The target is a C-type lectin domain-containing protein from a laurasiatherian mammal, and the sequence used may represent just one domain of it.

Target sequence: MACQKRPSGHLVSVLSGAEGSFVASLVKNNLKTLSDVWIGLHDPTEGSEPNASGWEWSSTDVLNYVAWERNPATVSNPGYCGSLSRSSGYLRWRDYNCYVKLPYVCKFKD

Starting design, a 64-residue minibinder: QKFNRKNSTIEYFYLYTDGGPTLAILVITDSNGKIFTATRPLDDDDDDIEEAEEEFEELIEELQ

In silico complex, binder last:
């Protein structure tokens, strides 16, 4: 997966509303395409846990802050990866087909 | 107020598109919650990432 330039790099986690606004702004101001953007959300249980409780950050940060555009279904459709929703101005998340090529944001903590 | 790297959170954000990396951002949050940011546009070139990180390190050292 992406973010390999740094040994400890990961697809971005969004851990607060303030961080969510920051990431949304960075995308809106610098991305010229009209597409969703990958973040580090994924569900390794593939929908087997109720109430979206199988979802995790690839960075292993704790998933307490939630900004789903709509609650991902208990049967994952359209997919088991999470993106920033373009239609929400990148402030909300949606479950998305992991196979789609999209722009992405990486985060590294020092 | 003097920045102390040991008590601060330092984060790096990179935006990638189909052509490669286009943006690097340094975000520093000190122990009081004060935030410093620096932004470095990239030209879809991995060498630009190394240069940006060297520039970011210089900025961090100057803050101390």
């Amino acid at each position: 997966m992406a973010c390999q330039k740094r040994p400890s790099g990961h697809l971005v986690s969004v851990l607060s509303g303030a961080e969510g606004s920051f990431v949304a702004s960075l995308v809106k101001n610098n991305l010229k395409t009209l597409s969703d953007v990958w973040i580090g959300l994924h569900d390794p249980t593939e929908g087997s846990e109720p109430n979206a409780s199988g979802w995790e950050w690839s960075s292993t940060d704790v998933l307490n802050y939630v900004a789903w555009e709509r609650n991902p279904a208990t049967v994952s459709n359209p997919g088991y990866c999470g993106s920033l929703s373009r239609s929400s101005g990148y402030l909300r998340w949606r479950d998305y087909n992991c196979y789609v090529k999209l722009p992405y944001v990486c985060k590294f903590k020092d | 107020q003097k920045f102390n790297r040991k008590n601060s959170t330092i984060e790096y954000f990179y935006l990638y598109t189909d052509g490669g990396p286009t943006l690097a951002i340094l975000v520093i949050t000190d122990s009081n919650g004060k935030i410093f940011t620096a932004t470095r546009p990239l030209d879809d070139d991995d060498d630009d990432i190394e240069e940006a990180e060297e520039e970011f390190e210089e900025l961090i050292e100057e803050l101390q």

The site comprised an exposed strand of the target, running from Y104 to K109 and followed by D110, and a neighbouring helix bearing E19, F22, L26 and N30. Target K5 and R6 lay on a loop to one side. The binder's first strand paired with the target strand through backbone hydrogen bonds, its second strand lay against the target helix, and its own helix reached the loop.

All structures and binding effects described here were computed, not measured, and may be mistaken. Each variant was made from the working design, the best up to that point, and compared with it. Substitutions always refer to the binder.

## Variant 1: T22I, D44G, D46E

Binder T22, on the second strand, and D44, in a loop, had no steady partner, while D46 on the helix rested against target K5. The modelled interface improved, and this variant became the working design. I22 grazed target N30, G44 and E46 made no lasting contact, and binder L23 gained packing on target L26. Closer packing on the target helix may have helped, but no single substitution could be credited.

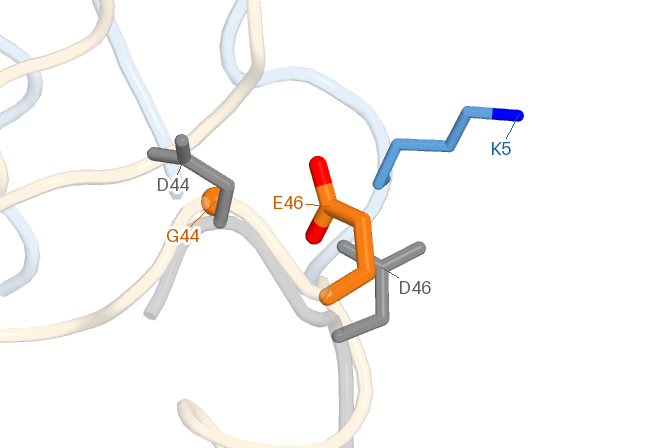
D46E and D44G with target K5, showing old side chains in gray, new ones in orange and target residues in blue. Throughout, dashed lines are the polar contacts of just the one model drawn; the text counts only contacts that most of the models share.

## Variant 2: R5I, Y12K, F13Y

Binder R5, in a loop, formed a salt bridge with target D110. On the first strand, Y12 packed against target F108 and D110, and F13 against target V12, F22 and K107. The variant underperformed in silico. I5 made no steady contact, and K12 took over the salt bridge but lost the packing and sat near the like-charged target R6. Those costs possibly outweighed the contacts Y13 added, including a hydrogen bond to target E19.

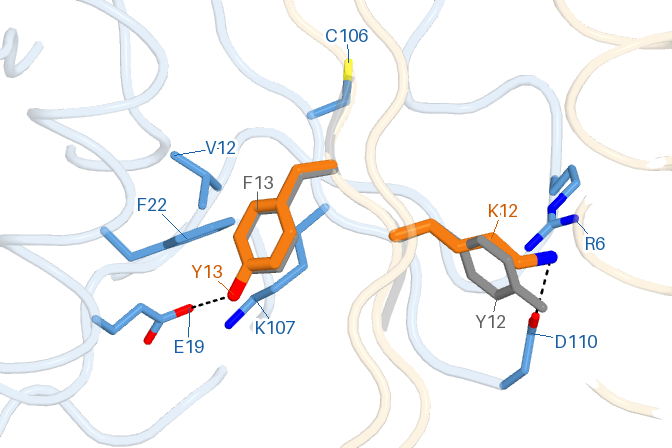
F13Y and Y12K among target R6, E19, F22, K107 and D110.

## Variant 3: R5N, Y16I, I22N

Binder R5 paired with target D110, I22 brushed target N30, and Y16, on the first strand, covered target Y104 and C106. The substitutions were predicted to destabilize the complex severely. Neither asparagine found a partner, and I16 kept its backbone hydrogen bond and packing with target Y104 but no longer reached C106. Binder L15 and L23 also slipped off target L26, suggesting a widespread loosening.

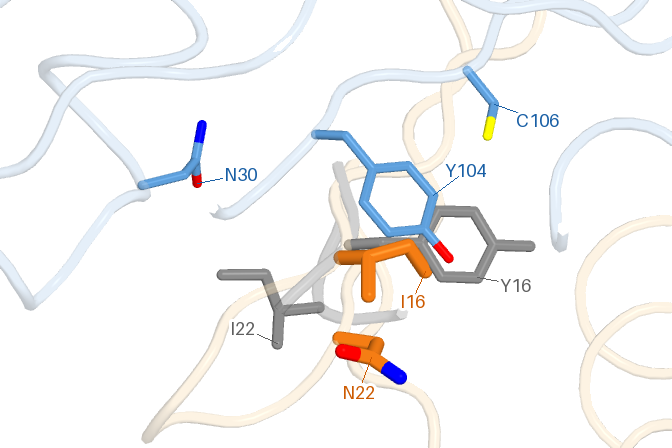
Y16I and I22N with target N30, Y104 and C106.

## Variant 4: R5Q, Y12F, F13S

The original side chains bridged to target D110 (R5), lay on target F108 and D110 (Y12), and sat among target V12, F22 and K107 (F13). This variant was expected to be a much weaker binder. Q5 lost the salt bridge, F12 retained only its backbone hydrogen bond, and S13 merely skimmed the target strand. A small polar serine probably could not fill the largely hydrophobic space between the target's strand and helix.

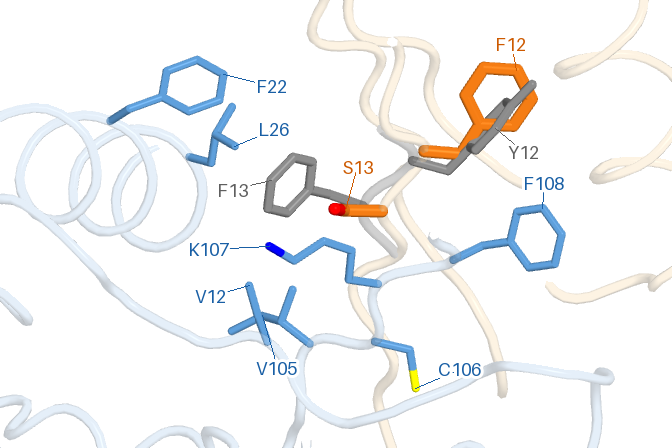
F13S and Y12F with target V12, F22, K107 and F108.

## Variant 5: R5T, Y16L

Binder R5 supplied a salt bridge to target D110, and Y16 packed on target Y104 and C106. The modelled interface deteriorated. L16 kept the tyrosine's partners and binder Y12 gained a hydrogen bond to target D110, but T5 had no steady contact. The missing salt bridge was the visible loss, although leucine may also have been a poorer fit than a flat ring.

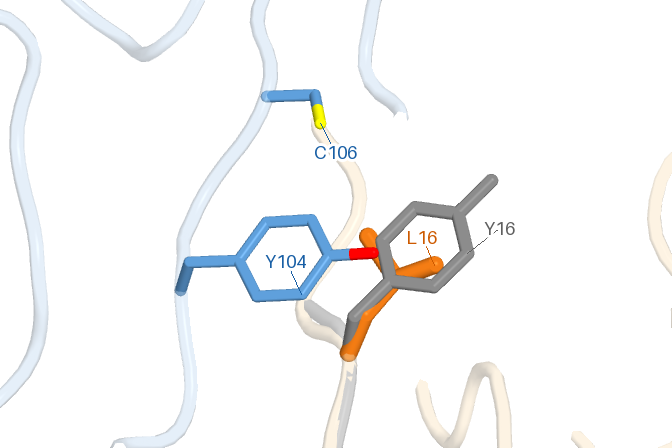
Y16L beside target Y104 and C106.

## Variant 6: Y14E, E46D

Binder Y14, midway along the first strand, packed on target C106 and F108, whereas E46 had no regular partner. In silico, the variant fell short of the working design. E14 kept its backbone hydrogen bond to target C106 but packed only on F108, and D46 stayed unengaged. Binder R5 and Y12 also lost their contacts with target D110. A carboxylate was probably ill suited to this nonpolar patch.

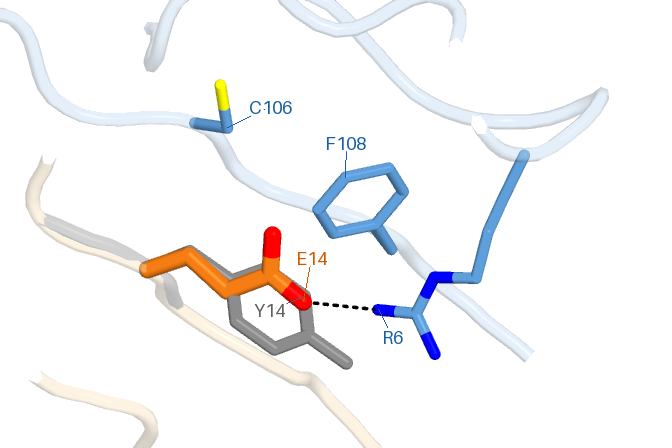
Y14E with target R6, C106 and F108.

## Variant 7: Y12H, Y16S, L23F

Binder Y12 lay on target F108 and D110, Y16 on target Y104 and C106, and L23, on the second strand, on target L26 and N30. A large destabilization of the complex was predicted. H12 still packed on target F108 and hydrogen-bonded to D110, and F23 kept the leucine's partners. S16, however, lost its packing on target C106, and the binder R5 salt bridge disappeared. Shrinking position 16 was one plausible cause.

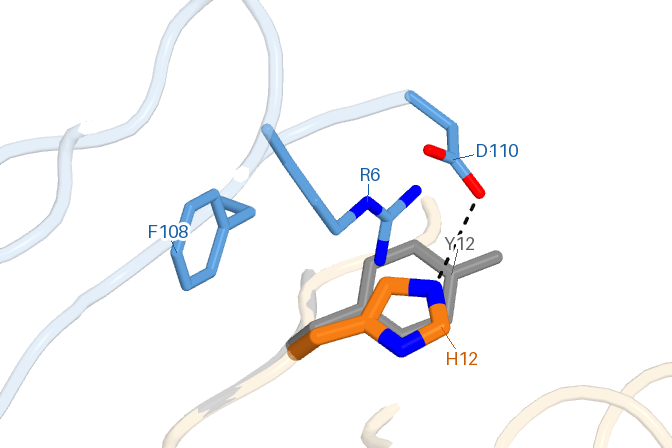
Y12H with target R6, F108 and D110.

## Variant 8: I10H, F13G, L23M

Binder I10, early in the first strand, packed on target D110 and made a backbone hydrogen bond to it. F13 contacted target V12, F22 and K107, and L23 contacted target L26 and N30. The modelled interface deteriorated sharply. H10 and G13 hardly met the target, M23 kept only target N30, and binder R5 and Y12 lost their side-chain contacts. Glycine likely left a cavity, and its flexibility may have unsettled the strand.

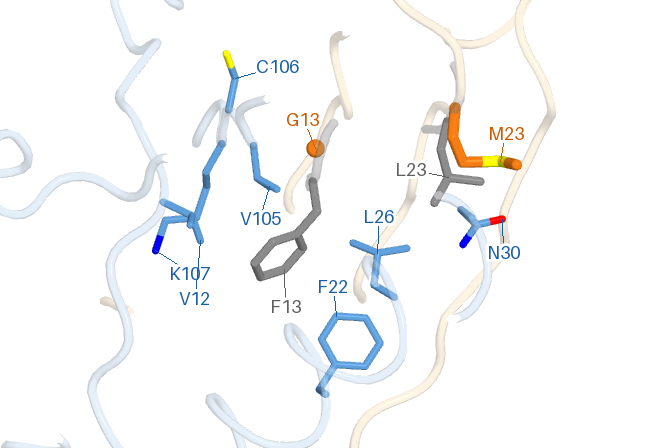
F13G and L23M with target V12, F22, L26, N30 and K107.

## Variant 9: I10G, L23N, I49E

Binder I10 held target D110, L23 leaned on target L26 and N30, and I49, on the helix, had no steady contact with the target. The variant underperformed badly in silico. Its position on the target could not be modelled with confidence, so no contacts could explain the result. Removing three hydrophobic side chains at once may have compromised the binder's fold as well as its interface.

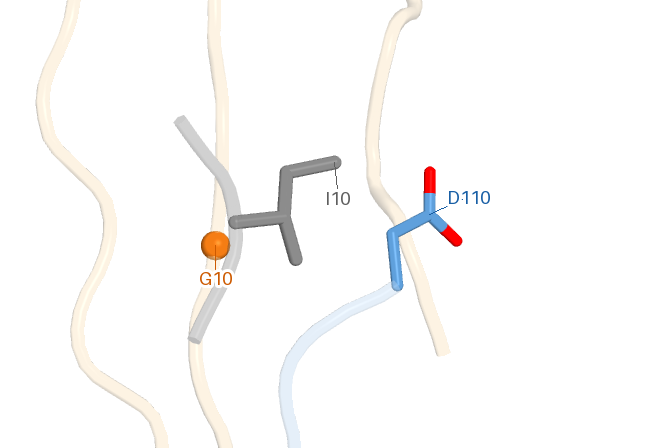
I10G next to target D110.

## Variant 10: Y12R, Y14F, L23A

Binder Y12 packed on target F108 and D110, Y14 on target C106 and F108, and L23 on target L26 and N30. A far weaker binder was expected from this combination. R12 kept only its backbone hydrogen bond, F14 stopped packing on target C106, and A23 fell short of target L26. The binder R5 salt bridge went too. The strands stayed paired, which suggested that backbone pairing needed side-chain support.

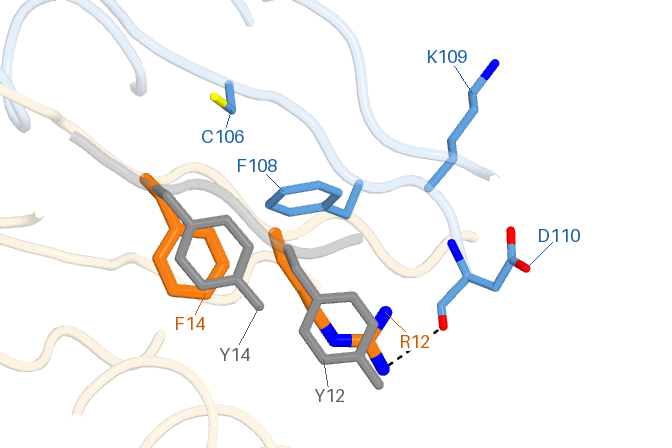
Y12R and Y14F with target C106, F108, K109 and D110.

## Variant 11: L23I, E53A

Binder L23 touched target L26 and N30, and E53, on the helix, formed a salt bridge with target R6. The modelled interface was essentially unchanged, and the working design was kept. I23 packed only on target N30, which binder I22 now also packed against, and A53 barely reached target R6. Either the salt bridge contributed little, as is common for exposed ion pairs, or the rearranged packing made up for it.

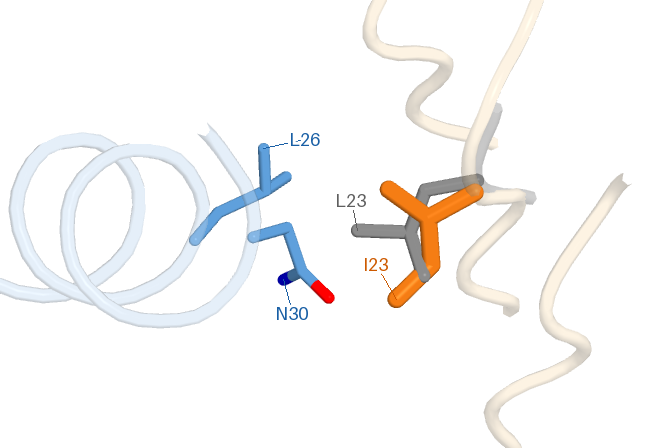
L23I with target L26 and N30.

## Variant 12: R5K, E11D, L23E

Binder R5 bridged to target D110, E11 on the first strand sat near the like-charged target E19, and L23 packed on target L26 and N30. These changes were predicted to destabilize the complex. Despite its positive charge, K5 of the binder formed no salt bridge. D11 touched target K107 but remained near E19, and E23 kept the leucine's partners. Both the lost ion pair and a charge placed against target L26 could have contributed.

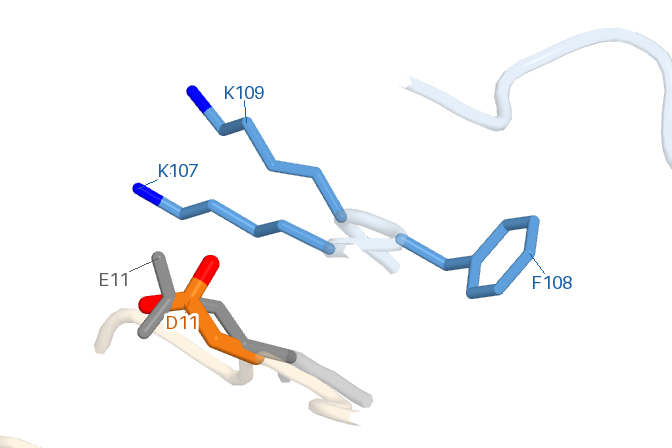
E11D with target K107, F108 and K109.

## Variant 13: Y12R, L23A, E53D

Binder Y12 rested on target F108 and D110, L23 rested on target L26 and N30, and E53 paired with target R6. The working design outperformed this variant in silico. R12 bridged to target D110 but lay near target R6, while D53 preserved the existing salt bridge. A23 lost target L26, and binder F13 and I25 both came off target F22. Poorer coverage of the target helix was a likely cost.

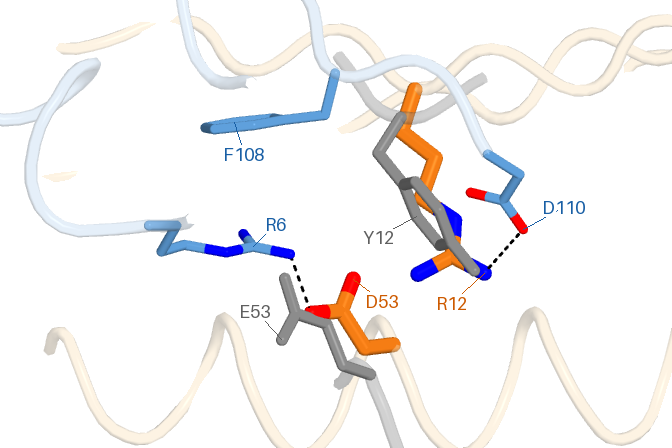
Y12R and E53D with target R6, F108 and D110.

## Variant 14: Y12K, Y16V, L23M

Binder Y12 covered target F108 and D110, Y16 covered target Y104 and C106, and L23 met target L26 and N30. The result was expected to be a weaker binder. M23 kept both partners, but V16 no longer reached target C106. K12 approached target R6 with no compensating salt bridge, and binder R5 lost its own. Reduced packing along the paired strands may have been responsible.

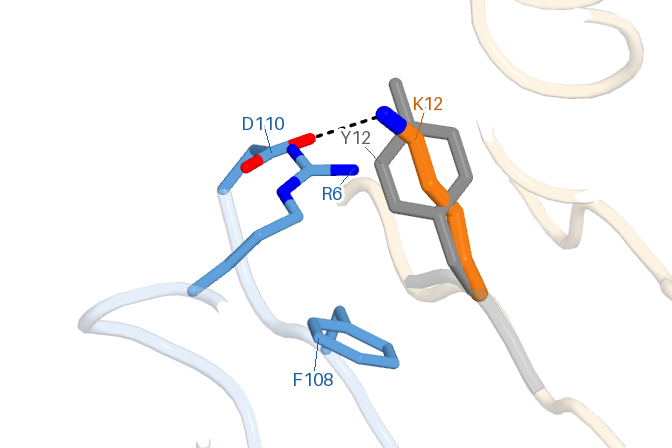
Y12K with target R6, F108 and D110.

## Variant 15: E46R, E53P

Both positions lay on the binder helix, where E46 had no steady partner and E53 bridged to target R6. The modelled interface worsened. Neither new residue made lasting contact with the target. Since variant 11 had tolerated losing the same salt bridge, likelier explanations were proline distorting the helix or arginine adding positive charge near the target's basic loop.

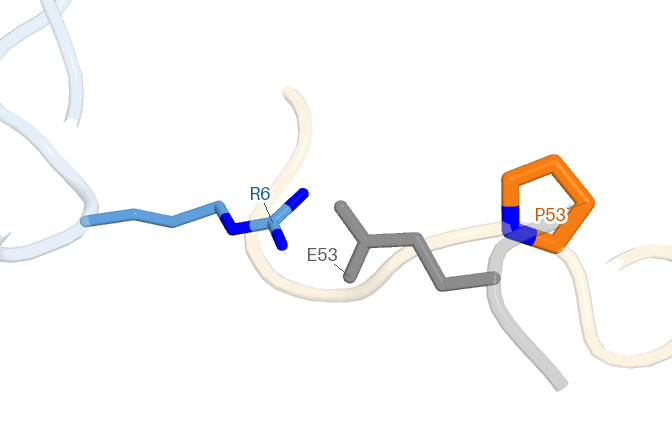
E53P beside target R6.

## Variant 16: I49V, E53D

Binder I49 made no steady contact with the target, and E53 paired with target R6. The substitutions were predicted to stabilize the complex, and both were carried into the new working design. V49 packed on target K5, and D53 formed salt bridges with both target K5 and R6. The shorter side chains may have let the helix settle closer to this loop. E53D had also appeared in the unsuccessful variant 13, so its benefit, if any, depended on context.

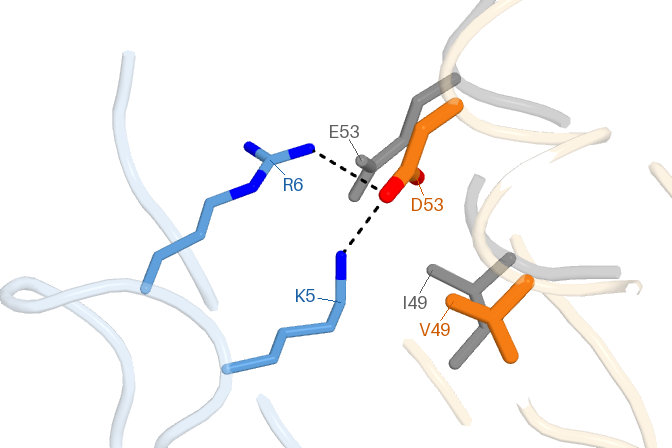
E53D and I49V with target K5 and R6.

## Variant 17: T17I, L23A

Binder T17, in the loop after the first strand, lightly touched target L31 and P103, while L23 packed on target L26 and N30. Here the modelled interface deteriorated greatly. I17 packed on both of the threonine's neighbours, but A23 lost target L26, and binder F13 and I25 left target F22, as in variant 13. The repeated pattern suggested that alanine was too small to keep the binder seated on the target helix, though T17I was never tested alone.

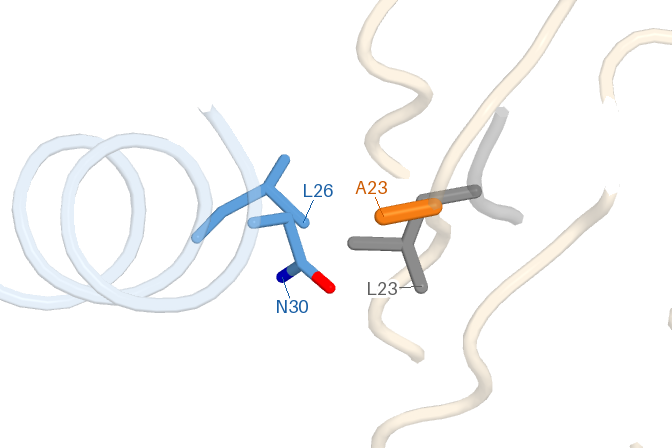
L23A with target L26 and N30.

## Variant 18: Y12R, F13Y, I25A

Binder Y12 packed on target R6, F108 and D110, F13 on target V12, F22 and K107, and I25, on the second strand, on target F22 and L26. The variant performed about as well as the working design in silico and was not adopted. R12 traded packing for a salt bridge to target D110, close to the like-charged R6. A25 kept both partners, while Y13 extended to target V23, L26 and V105 and hydrogen-bonded to E19. Its broader contact may have offset losses elsewhere.

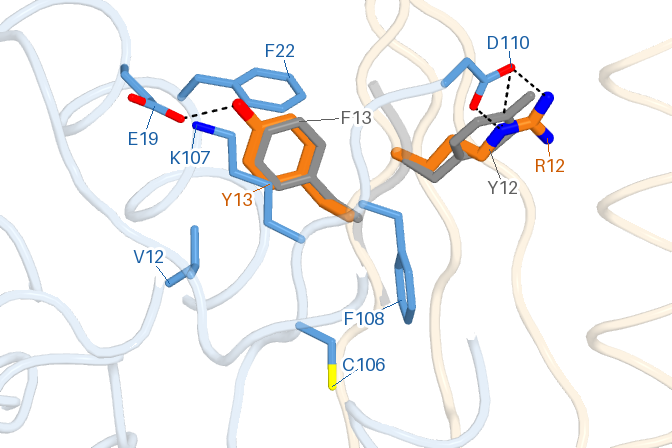
F13Y and Y12R with target E19, F22, K107, F108 and D110.

## Final design

Variant 16 was the best overall. It carried T22I, D44G, D46E, I49V and E53D, had a confidently modelled interface, and was expected to be a stronger binder than the starting design.

Final sequence: QKFNRKNSTIEYFYLYTDGGPILAILVITDSNGKIFTATRPLDGDEDDVEEADEEFEELIEELQ

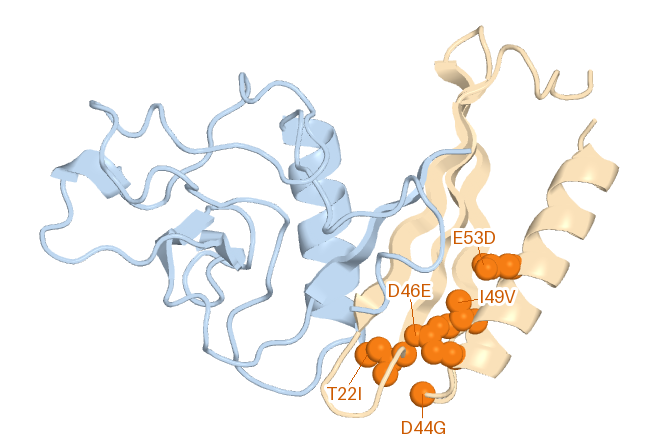
The final complex, with the target in pale blue, the binder in pale orange and side chains that differ from the start as orange spheres.

## What the predictions favored

Because substitutions came in groups, preferences at individual positions remained inferences. The predictions favored a binder strand paired with the target through backbone hydrogen bonds from positions 10, 12, 14 and 16, supported by bulky side chains. These were isoleucine at 10 and tyrosines at 12, 14 and 16, covering target D110, F108, C106 and Y104, although arginine at 12 was tolerated in one combination. Position 13 called for an aromatic ring, phenylalanine or possibly tyrosine, against target V12, F22 and K107.

On the second strand, the models favored leucine or isoleucine at binder position 23, by target L26 and N30, with hydrophobic residues at 25 and 27 over target F22. At the edges, they favored binder R5 opposite target D110, and V49 together with D53 opposite target K5 and R6.

Changes to avoid, on these predictions, were replacing binder R5 or Y16, glycine or serine at 13, alanine or a polar residue at 23, an acid at 14, and proline in the helix. Every variant containing one of them underperformed in silico.